Minibinder variants against an Oceanithermus ferric uptake regulator

Target, a Fur family ferric uptake regulator from Oceanithermus: MEVPGLERRFRERGLRRTPQRVAVWSDFADHPGSTIREAAARLQRAGIGQATVYRAVRALEEAGLIVRFAAPHEEVRFAAVLDHAHLLVCERCGHVEPLQECGLRAYEAELARRSRFRVRGHTLIVYGLCPECQESP

Starting binder: MIYEGEYRNEHLHVRLTYDADRDEVTVEPLDGSRSAEVVESWQIPRPSPLRDSVEVDAIYRLSDGRENADSVRARRVRR

Predicted complex (target, then binder):
Amino acid sequence: MEVPGLERRFRERGLRRTPQRVAVWSDFADHPGSTIREAAARLQRAGIGQATVYRAVRALEEAGLIVRFAAPHEEVRFAAVLDHAHLLVCERCGHVEPLQECGLRAYEAELARRSRFRVRGHTLIVYGLCPECQESP
Amino acid sequence: MIYEGEYRNEHLHVRLTYDADRDEVTVEPLDGSRSAEVVESWQIPRPSPLRDSVEVDAIYRLSDGRENADSVRARRVRR
């Protein structure tokens, strides 16, 4: 699947675009909040080995194209990043819901002005309970 | 400083051990006679005396030739 602007982001982040890296990135975009093992299991059908997935995740994370975060039961989970990432995470079941709109641009600009940092982006992770976990005991 | 974590599913049970003083990761299969050789590993965040746990990732080869990879949260177990 082709994602608009992904090739430019790879180039901007200094990362060589390979079919395997694109496939791995796309899997985390389609399944935000997956572990590496979950992504590797899905990608095995495309002939991508588990070690290749782990190496791709490292490269993508170092380039800022995926983000890791903590989830219930101390699992490490990942989500794909194009410009920034806003995630809702259920504290009980680990469900992840990405948010497409960014309400923090004005605040980010103010922080850049006041701090003299060259701000390169942000990640927002909000923890709570998903609708299903609110209804379950 | 020694950090240990375990991963288990229906087909595999392994212990990952990171020795911070030697900067070495070992992988020990716990559910059979197989052995493992680590091919590549890394730790996030970097270990320090103030951290009780780190994420340890390893790519390893089992004695039957299969290449696997695992990620565990490893906890400090001795001083």
């Amino acid at each position: 699947m082709e994602v608009p602007g992904l090739e430019r982001r790879f180039r901007e982040r200094g990362l060589r675009r390979t079919p395997q890296r694109v496939a791995v990135w796309s899997d985390f975009a389609d399944h935000p909040g997956s572990t590496i093992r979950e992504a590797a299991a899905r990608l095995q059908r495309a002939g991508i080995g588990q070690a290749t997935v782990y190496r791709a995740v490292r490269a993508l994370e170092e380039a800022g194209l995926i983000v890791r975060f903590a989830a219930p039961h101390e699992e490490v989970r990942f989500a794909a990043v194009l410009d920034h990432a806003h995630l809702l995470v259920c504290e009980r079941c680990g469900h992840v819901e990405p948010l497409q709109e960014c309400g923090l641009r004005a605040y980010e600009a103010e922080l850049a002005r006041r701090s003299r940092f060259r701000v390169r982006g942000h990640t927002l992770i909000v923890y709570g309970l998903c609708p299903e976990c609110q209804e379950s005991p | 400083m020694i950090y240990e974590g375990e991963y288990r599913n229906e087909h595999l049970h392994v212990r990952l051990t990171y020795d911070a003083d030697r900067d070495e990761v070992t992988v020990e299969p716990l559910d059979g006679s197989r052995s493992a050789e680590v091919v590549e590993s890394w730790q996030i965040p970097r270990p320090s005396p103030l951290r009780d746990s780190v994420e340890v990732d390893a790519i390893y080869r089992l004695s039957d030739g299969r290449e696997n990879a695992d990620s565990v949260r490893a906890r400090r177990v001795r001083r």

All structures and binding outcomes here were computed, and none was measured.

1. The first variant combined E40T, S71N and R75K. Binder E40 and R75 had formed salt bridges with target R55 and E74, respectively, and S71 had met target Y54 through packing and a backbone hydrogen bond. The variant was expected to be a weaker binder than the starting design, which remained the incumbent. It could not be placed reliably, so its contacts offered no explanation.

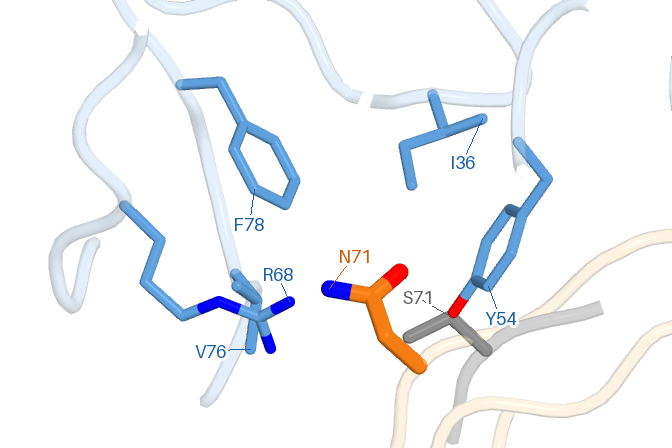
Binder mutation S71N near target I36, Y54, R68 and V76, with the old side chain gray, the new one orange and target residues blue. Throughout, dashed lines are the polar contacts of just the one model drawn; the discussion ignores those that don't recur across predictions.

2. E40P and R75K changed the same two salt-bridging residues while leaving S71 alone. Weaker binding was predicted, and the placement was again uncertain. Proline removes the charge and fits poorly in a strand, but R75K, common to both variants, could also have been responsible.

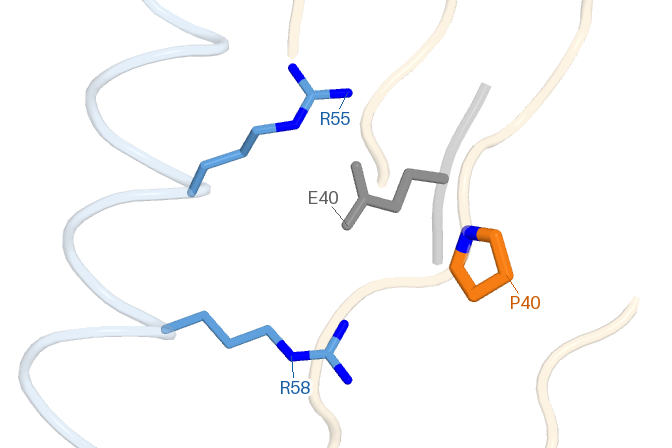
Binder mutation E40P beside target R55 and R58.

3. E55K, I59V and E67N came next. Binder E55 had rested against target V76, I59 against A51, Y54 and R55, and E67 against A51. This variant was expected to bind more weakly than the incumbent. No dependable complex emerged, though the added positive charge may have suited this arginine-rich surface poorly.

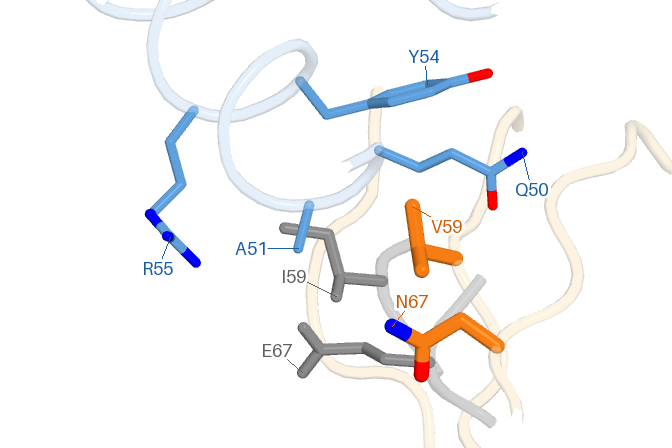
Binder mutations I59V and E67N with target Q50, A51, Y54 and R55.

4. P45G replaced a binder loop proline that had no consistent contact with the target. The result was expected to be a much stronger binder and became the incumbent. G45 only grazed target E61 and R68, but contacts shifted elsewhere. Binder D57 settled against target Y54 and binder R73 hydrogen-bonded to the backbone of target E74, while binder Y7, I59 and E67 lost their packing with target R37, Y54 and A51, respectively. A more flexible loop probably let the binder seat itself differently.

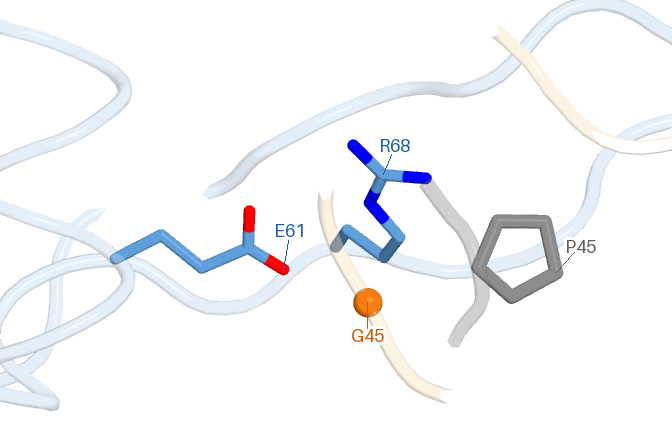
Binder mutation P45G near target E61 and R68, with the old binder superimposed on the new pose.

5. E40L, I44F and N68Q were made together. Binder E40 had paired with target R55, I44 had brushed target E61 and R68, and N68 had brushed Q50 and A51. The prediction was for a weaker binder, so the incumbent stayed. F44 lay against target R68 and V76, but L40 scarcely reached R55 and Q68 made no lasting contact. Binder I59 traded target A51 for Y54, and binder A69 picked up A51. The new aromatic packing may not have repaid the diminished contact at position 40.

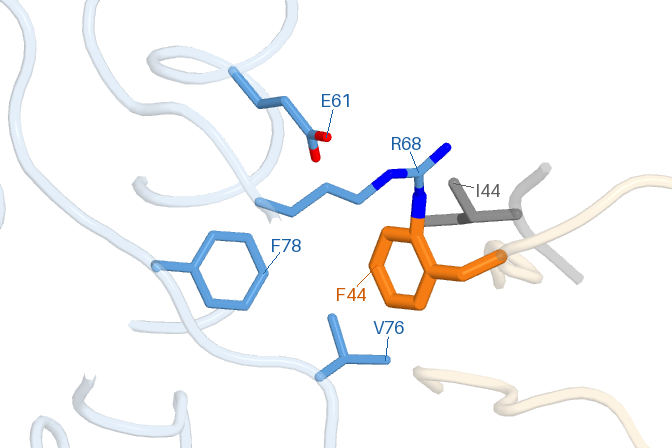
Binder mutation I44F among target E61, R68, V76 and F78, with the old binder superimposed on the new pose.

6. Q43S, I44S and S71T altered three lightly engaged binder residues. Q43 had no regular partner, I44 skimmed target E61 and R68, and S71 by now only skimmed I36, R37 and Y54. Expected to be a stronger binder, this variant took over as incumbent. S43 remained free, but S44 made a backbone hydrogen bond with target R68, and T71 made one with R37 and also hydrogen-bonded to Y54. Binder E55 gained a hydrogen bond to the backbone of target V76. Threonine favors strands and may have steadied this region, although no mutation was tested alone.

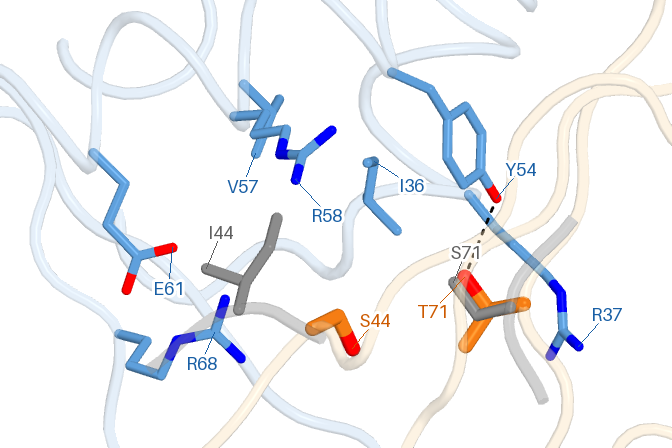
Binder mutations S71T and I44S with target I36, R37, Y54, R58, E61 and R68.

7. The next variant carried I59L, E67Y and A69L. Binder I59 had contacted target A51 and R55, E67 now formed a salt bridge with R55, and A69 sat against Q50 and Y54. A much weaker binder was predicted, with no trustworthy placement. Crowding by the larger side chains at 67 and 69, or the loss of the acid, could have accounted for it.

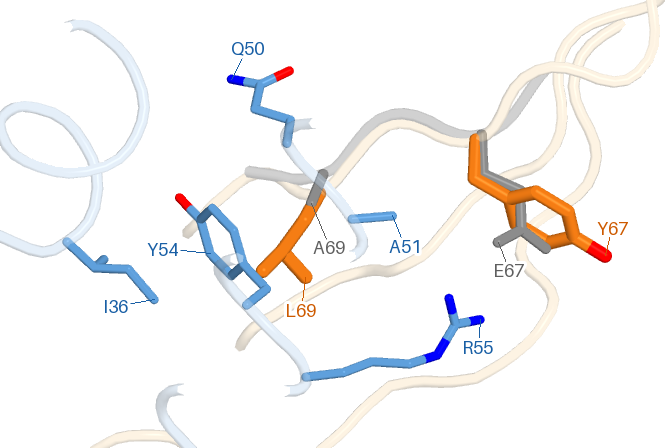
Binder mutations A69L and E67Y near target I36, Q50, A51, Y54 and R55, with the variant overlaid on the earlier design's pose.

8. E40R and A69S changed the binder glutamate paired with target R55 and the alanine nestled against target Q50 and Y54. This variant was expected to be far weaker than the incumbent, and its position on the target was unresolved. Arginine at 40 would probably repel R55, and serine would put a hydroxyl where a methyl group had fitted.

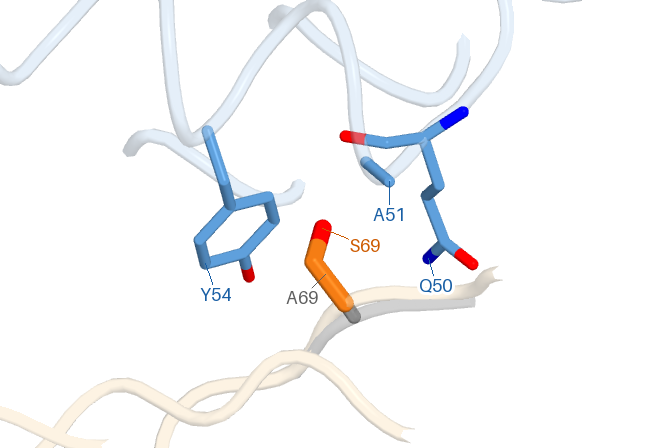
Binder mutation A69S by target Q50, A51 and Y54, with the variant overlaid on the earlier design's pose.

9. E55G, D57H and I59Y all fell on one binder strand. E55 had touched target V76 and hydrogen-bonded to its backbone, D57 had lain against Y54, and I59 against A51 and R55. Predicted binding fell sharply, and no credible complex was obtained. Glycine may have loosened the strand, two acids were gone, and tyrosine may have been too large for position 59.

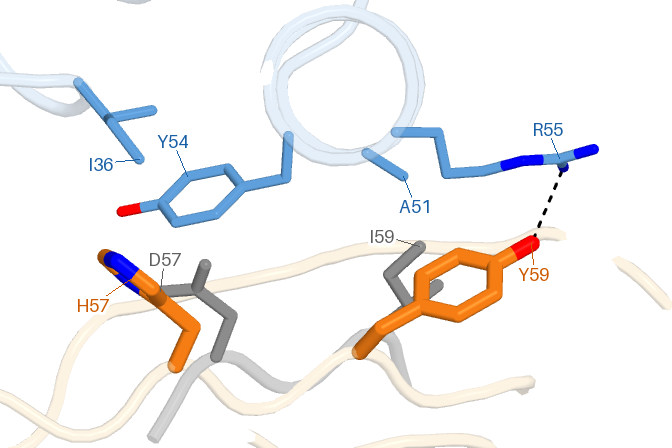
Binder mutations I59Y and D57H with target I36, A51, Y54 and R55.

10. D57F and N68D replaced a binder aspartate lying against target Y54 and an asparagine that just reached Q50. The pair was expected to make a stronger binder and was carried forward. F57 spanned target I36, Y54 and V76, while D68 stayed peripheral. Binder E40 added a salt bridge to target R58, and binder S44 took over packing against target V76 from binder E55. Binder I59 moved from target A51 to Y54. Covering a hydrophobic patch with a ring instead of a charge was the likeliest benefit, though it was not isolated.

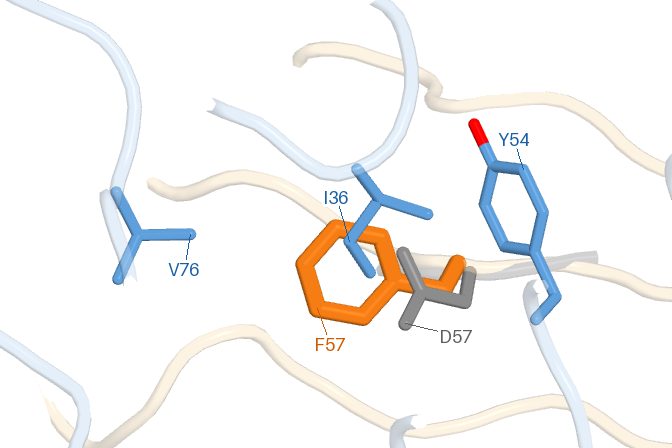
Binder mutation D57F with target I36, Y54 and V76.

11. W42F and I59V trimmed two hydrophobic binder residues. W42 had leaned on target Y54 and R58, and I59 on Y54 and R55. The variant was expected to be a weaker binder than the new incumbent. F42 kept only R58, V59 touched A51 and R55, and binder R73 gained contact with target E74. Both smaller side chains had let go of Y54, which plausibly explained the decline.

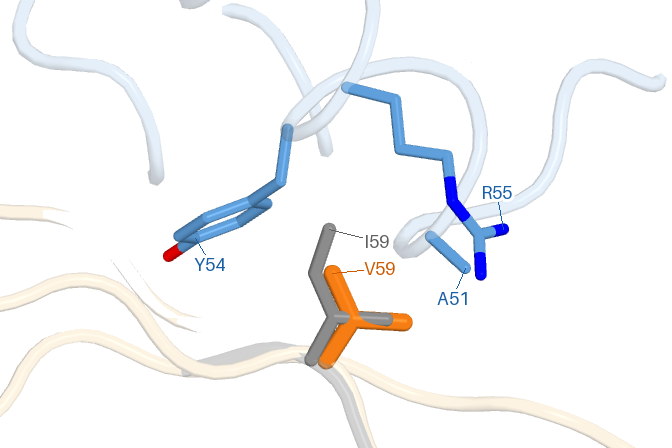
Binder mutation I59V beside target A51, Y54 and R55.

12. W42F and I59V were repeated with V39L, at a binder position in marginal contact with target R55. Here the expectation was a much weaker binder than the incumbent. F42 and V59 again missed target Y54, L39 remained marginal, and binder A69 gained a backbone hydrogen bond with target Q50. Comparison with variant 11 implicated V39L in the extra loss. The contacts did not explain it, but leucine may have suited the strand less well than valine.

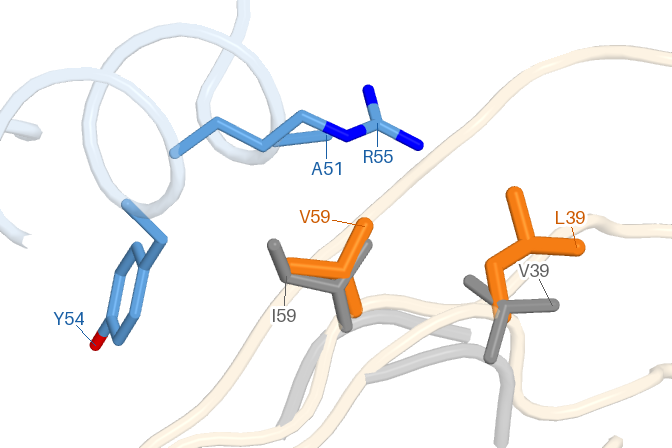
Binder mutations I59V and V39L near target A51, Y54 and R55.

13. E40M and F57Y followed. Binder E40 had bridged target R55 and R58, and F57 had covered I36, Y54 and V76. The variant was expected to bind about as well as the incumbent, which was retained. M40 lay against R58, Y57 kept I36 and Y54 but not V76, and binder E55 lost its hydrogen bond to the backbone of target V76. The salt bridges at 40 thus appeared dispensable here, perhaps because a long, flexible side chain could substitute by packing.

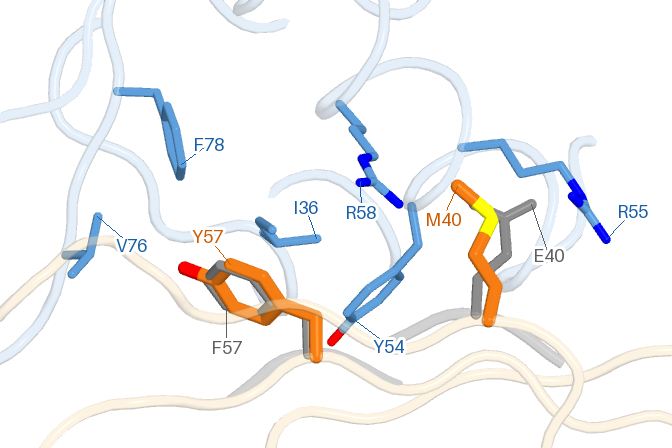
Binder mutations F57Y and E40M among target I36, Y54, R55, R58, V76 and F78.

14. D68Y changed a binder residue that only brushed target Q50 and A51. Neither a stronger nor a weaker binder was expected, and the incumbent stood. Y68 found no stable partner. Binder S43 and A69 gained backbone hydrogen bonds with target R68 and Q50, respectively, while binder S44 left target V76. Position 68 seemed tolerant, which pointed further toward D57F as the source of the gain in variant 10.

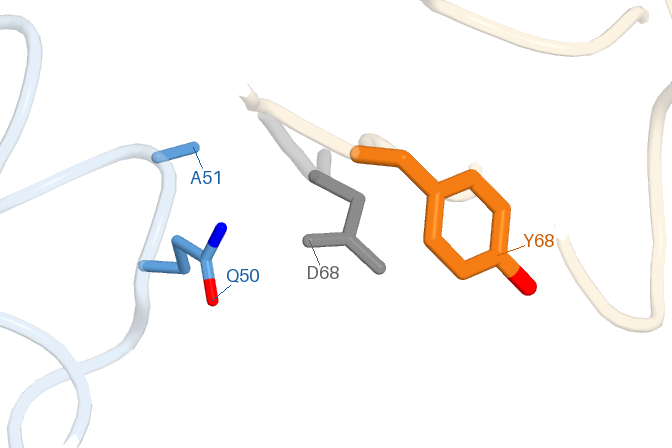
Binder mutation D68Y near target Q50 and A51.

15. V39A and W42A shortened the binder valine at the fringe of target R55 and the tryptophan lying against target Y54 and R58. This was expected to be a far weaker binder. Neither alanine held a contact. Binder T71 swapped its hydrogen bond to target Y54 for one to R37 and packed against Y54 instead, while binder I59 regained target A51. Losing the large indole surface was the probable cause, although V39A may have contributed.

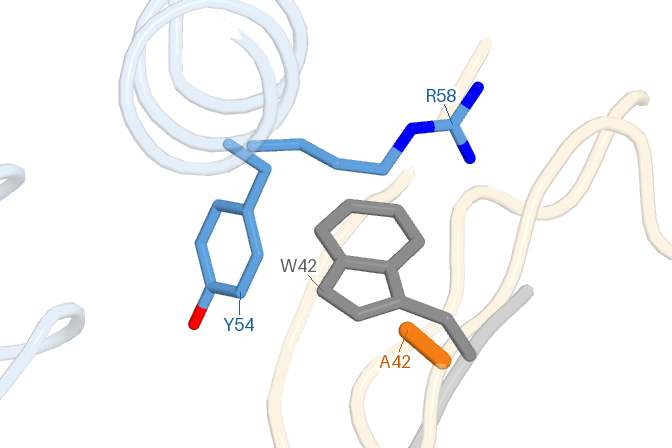
Binder mutation W42A beside target Y54 and R58.

16. E40D, A69Q and D70N were combined. Binder E40 had paired with target R55 and R58, A69 had fitted against Q50 and Y54, and D70 had formed a salt bridge with R37. Much weaker binding was predicted, and the model gave no reliable arrangement. Shorter reach at 40, crowding at 69 and lost charge at 70 were all possible causes.

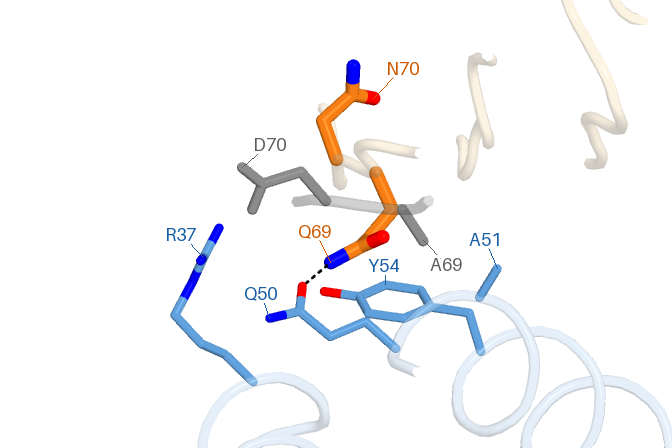
Binder mutations A69Q and D70N with target R37, Q50, A51 and Y54.

17. F57Y was paired with I59F. Binder F57 had contacted target I36, Y54 and V76, and I59 had contacted Y54 and R55. The combination was expected to be a much weaker binder than the incumbent. Y57 again lost V76, and F59 touched A51 and R55 but not Y54. Binder E67 lost its salt bridge to target R55, and binder A69 exchanged packing against target Q50 for a backbone hydrogen bond. Since F57Y had been tolerated in variant 13, a poor fit of the ring at 59 was the likelier cause.

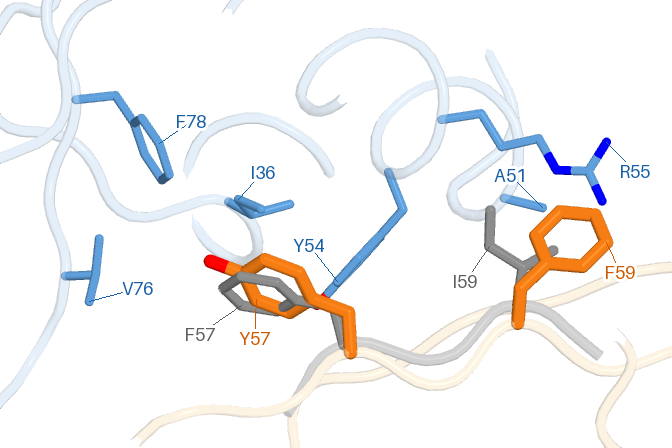
Binder mutations F57Y and I59F among target I36, A51, Y54, R55, V76 and F78.

The best design was variant 10, which carried Q43S, I44S, P45G, D57F, N68D and S71T. Its interface was predicted with confidence, and it was expected to be a much stronger binder than the starting design.

Final binder: MIYEGEYRNEHLHVRLTYDADRDEVTVEPLDGSRSAEVVESWSSGRPSPLRDSVEVFAIYRLSDGREDADTVRARRVRR

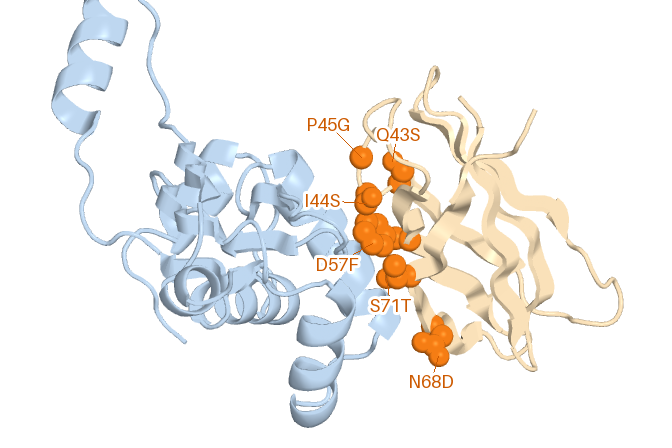
The whole final complex, with the target pale blue, the binder pale orange and side chains that differ from the start shown as orange spheres.

The predictions favored a binder that surrounded target Y54 with closely fitted side chains: tryptophan at 42, an aromatic ring at 57, isoleucine at 59, alanine at 69 and a hydrogen-bonding threonine at 71. Phenylalanine at 57 also reached target I36 and V76. Around this center, binder acids met the target's arginines, with E40 facing R55 and R58, E67 facing R55 and D70 facing R37, although methionine was tolerated at 40 in one variant. The favored loop had glycine at 45 and serine at 44, which made a backbone hydrogen bond with target R68. Binder position 68 appeared to matter little.

The predictions argued against shrinking binder W42, replacing V39, I59 or A69, and adding positive charge opposite the target's arginines. Most of these changes were made in combination, so their individual costs remained inferences.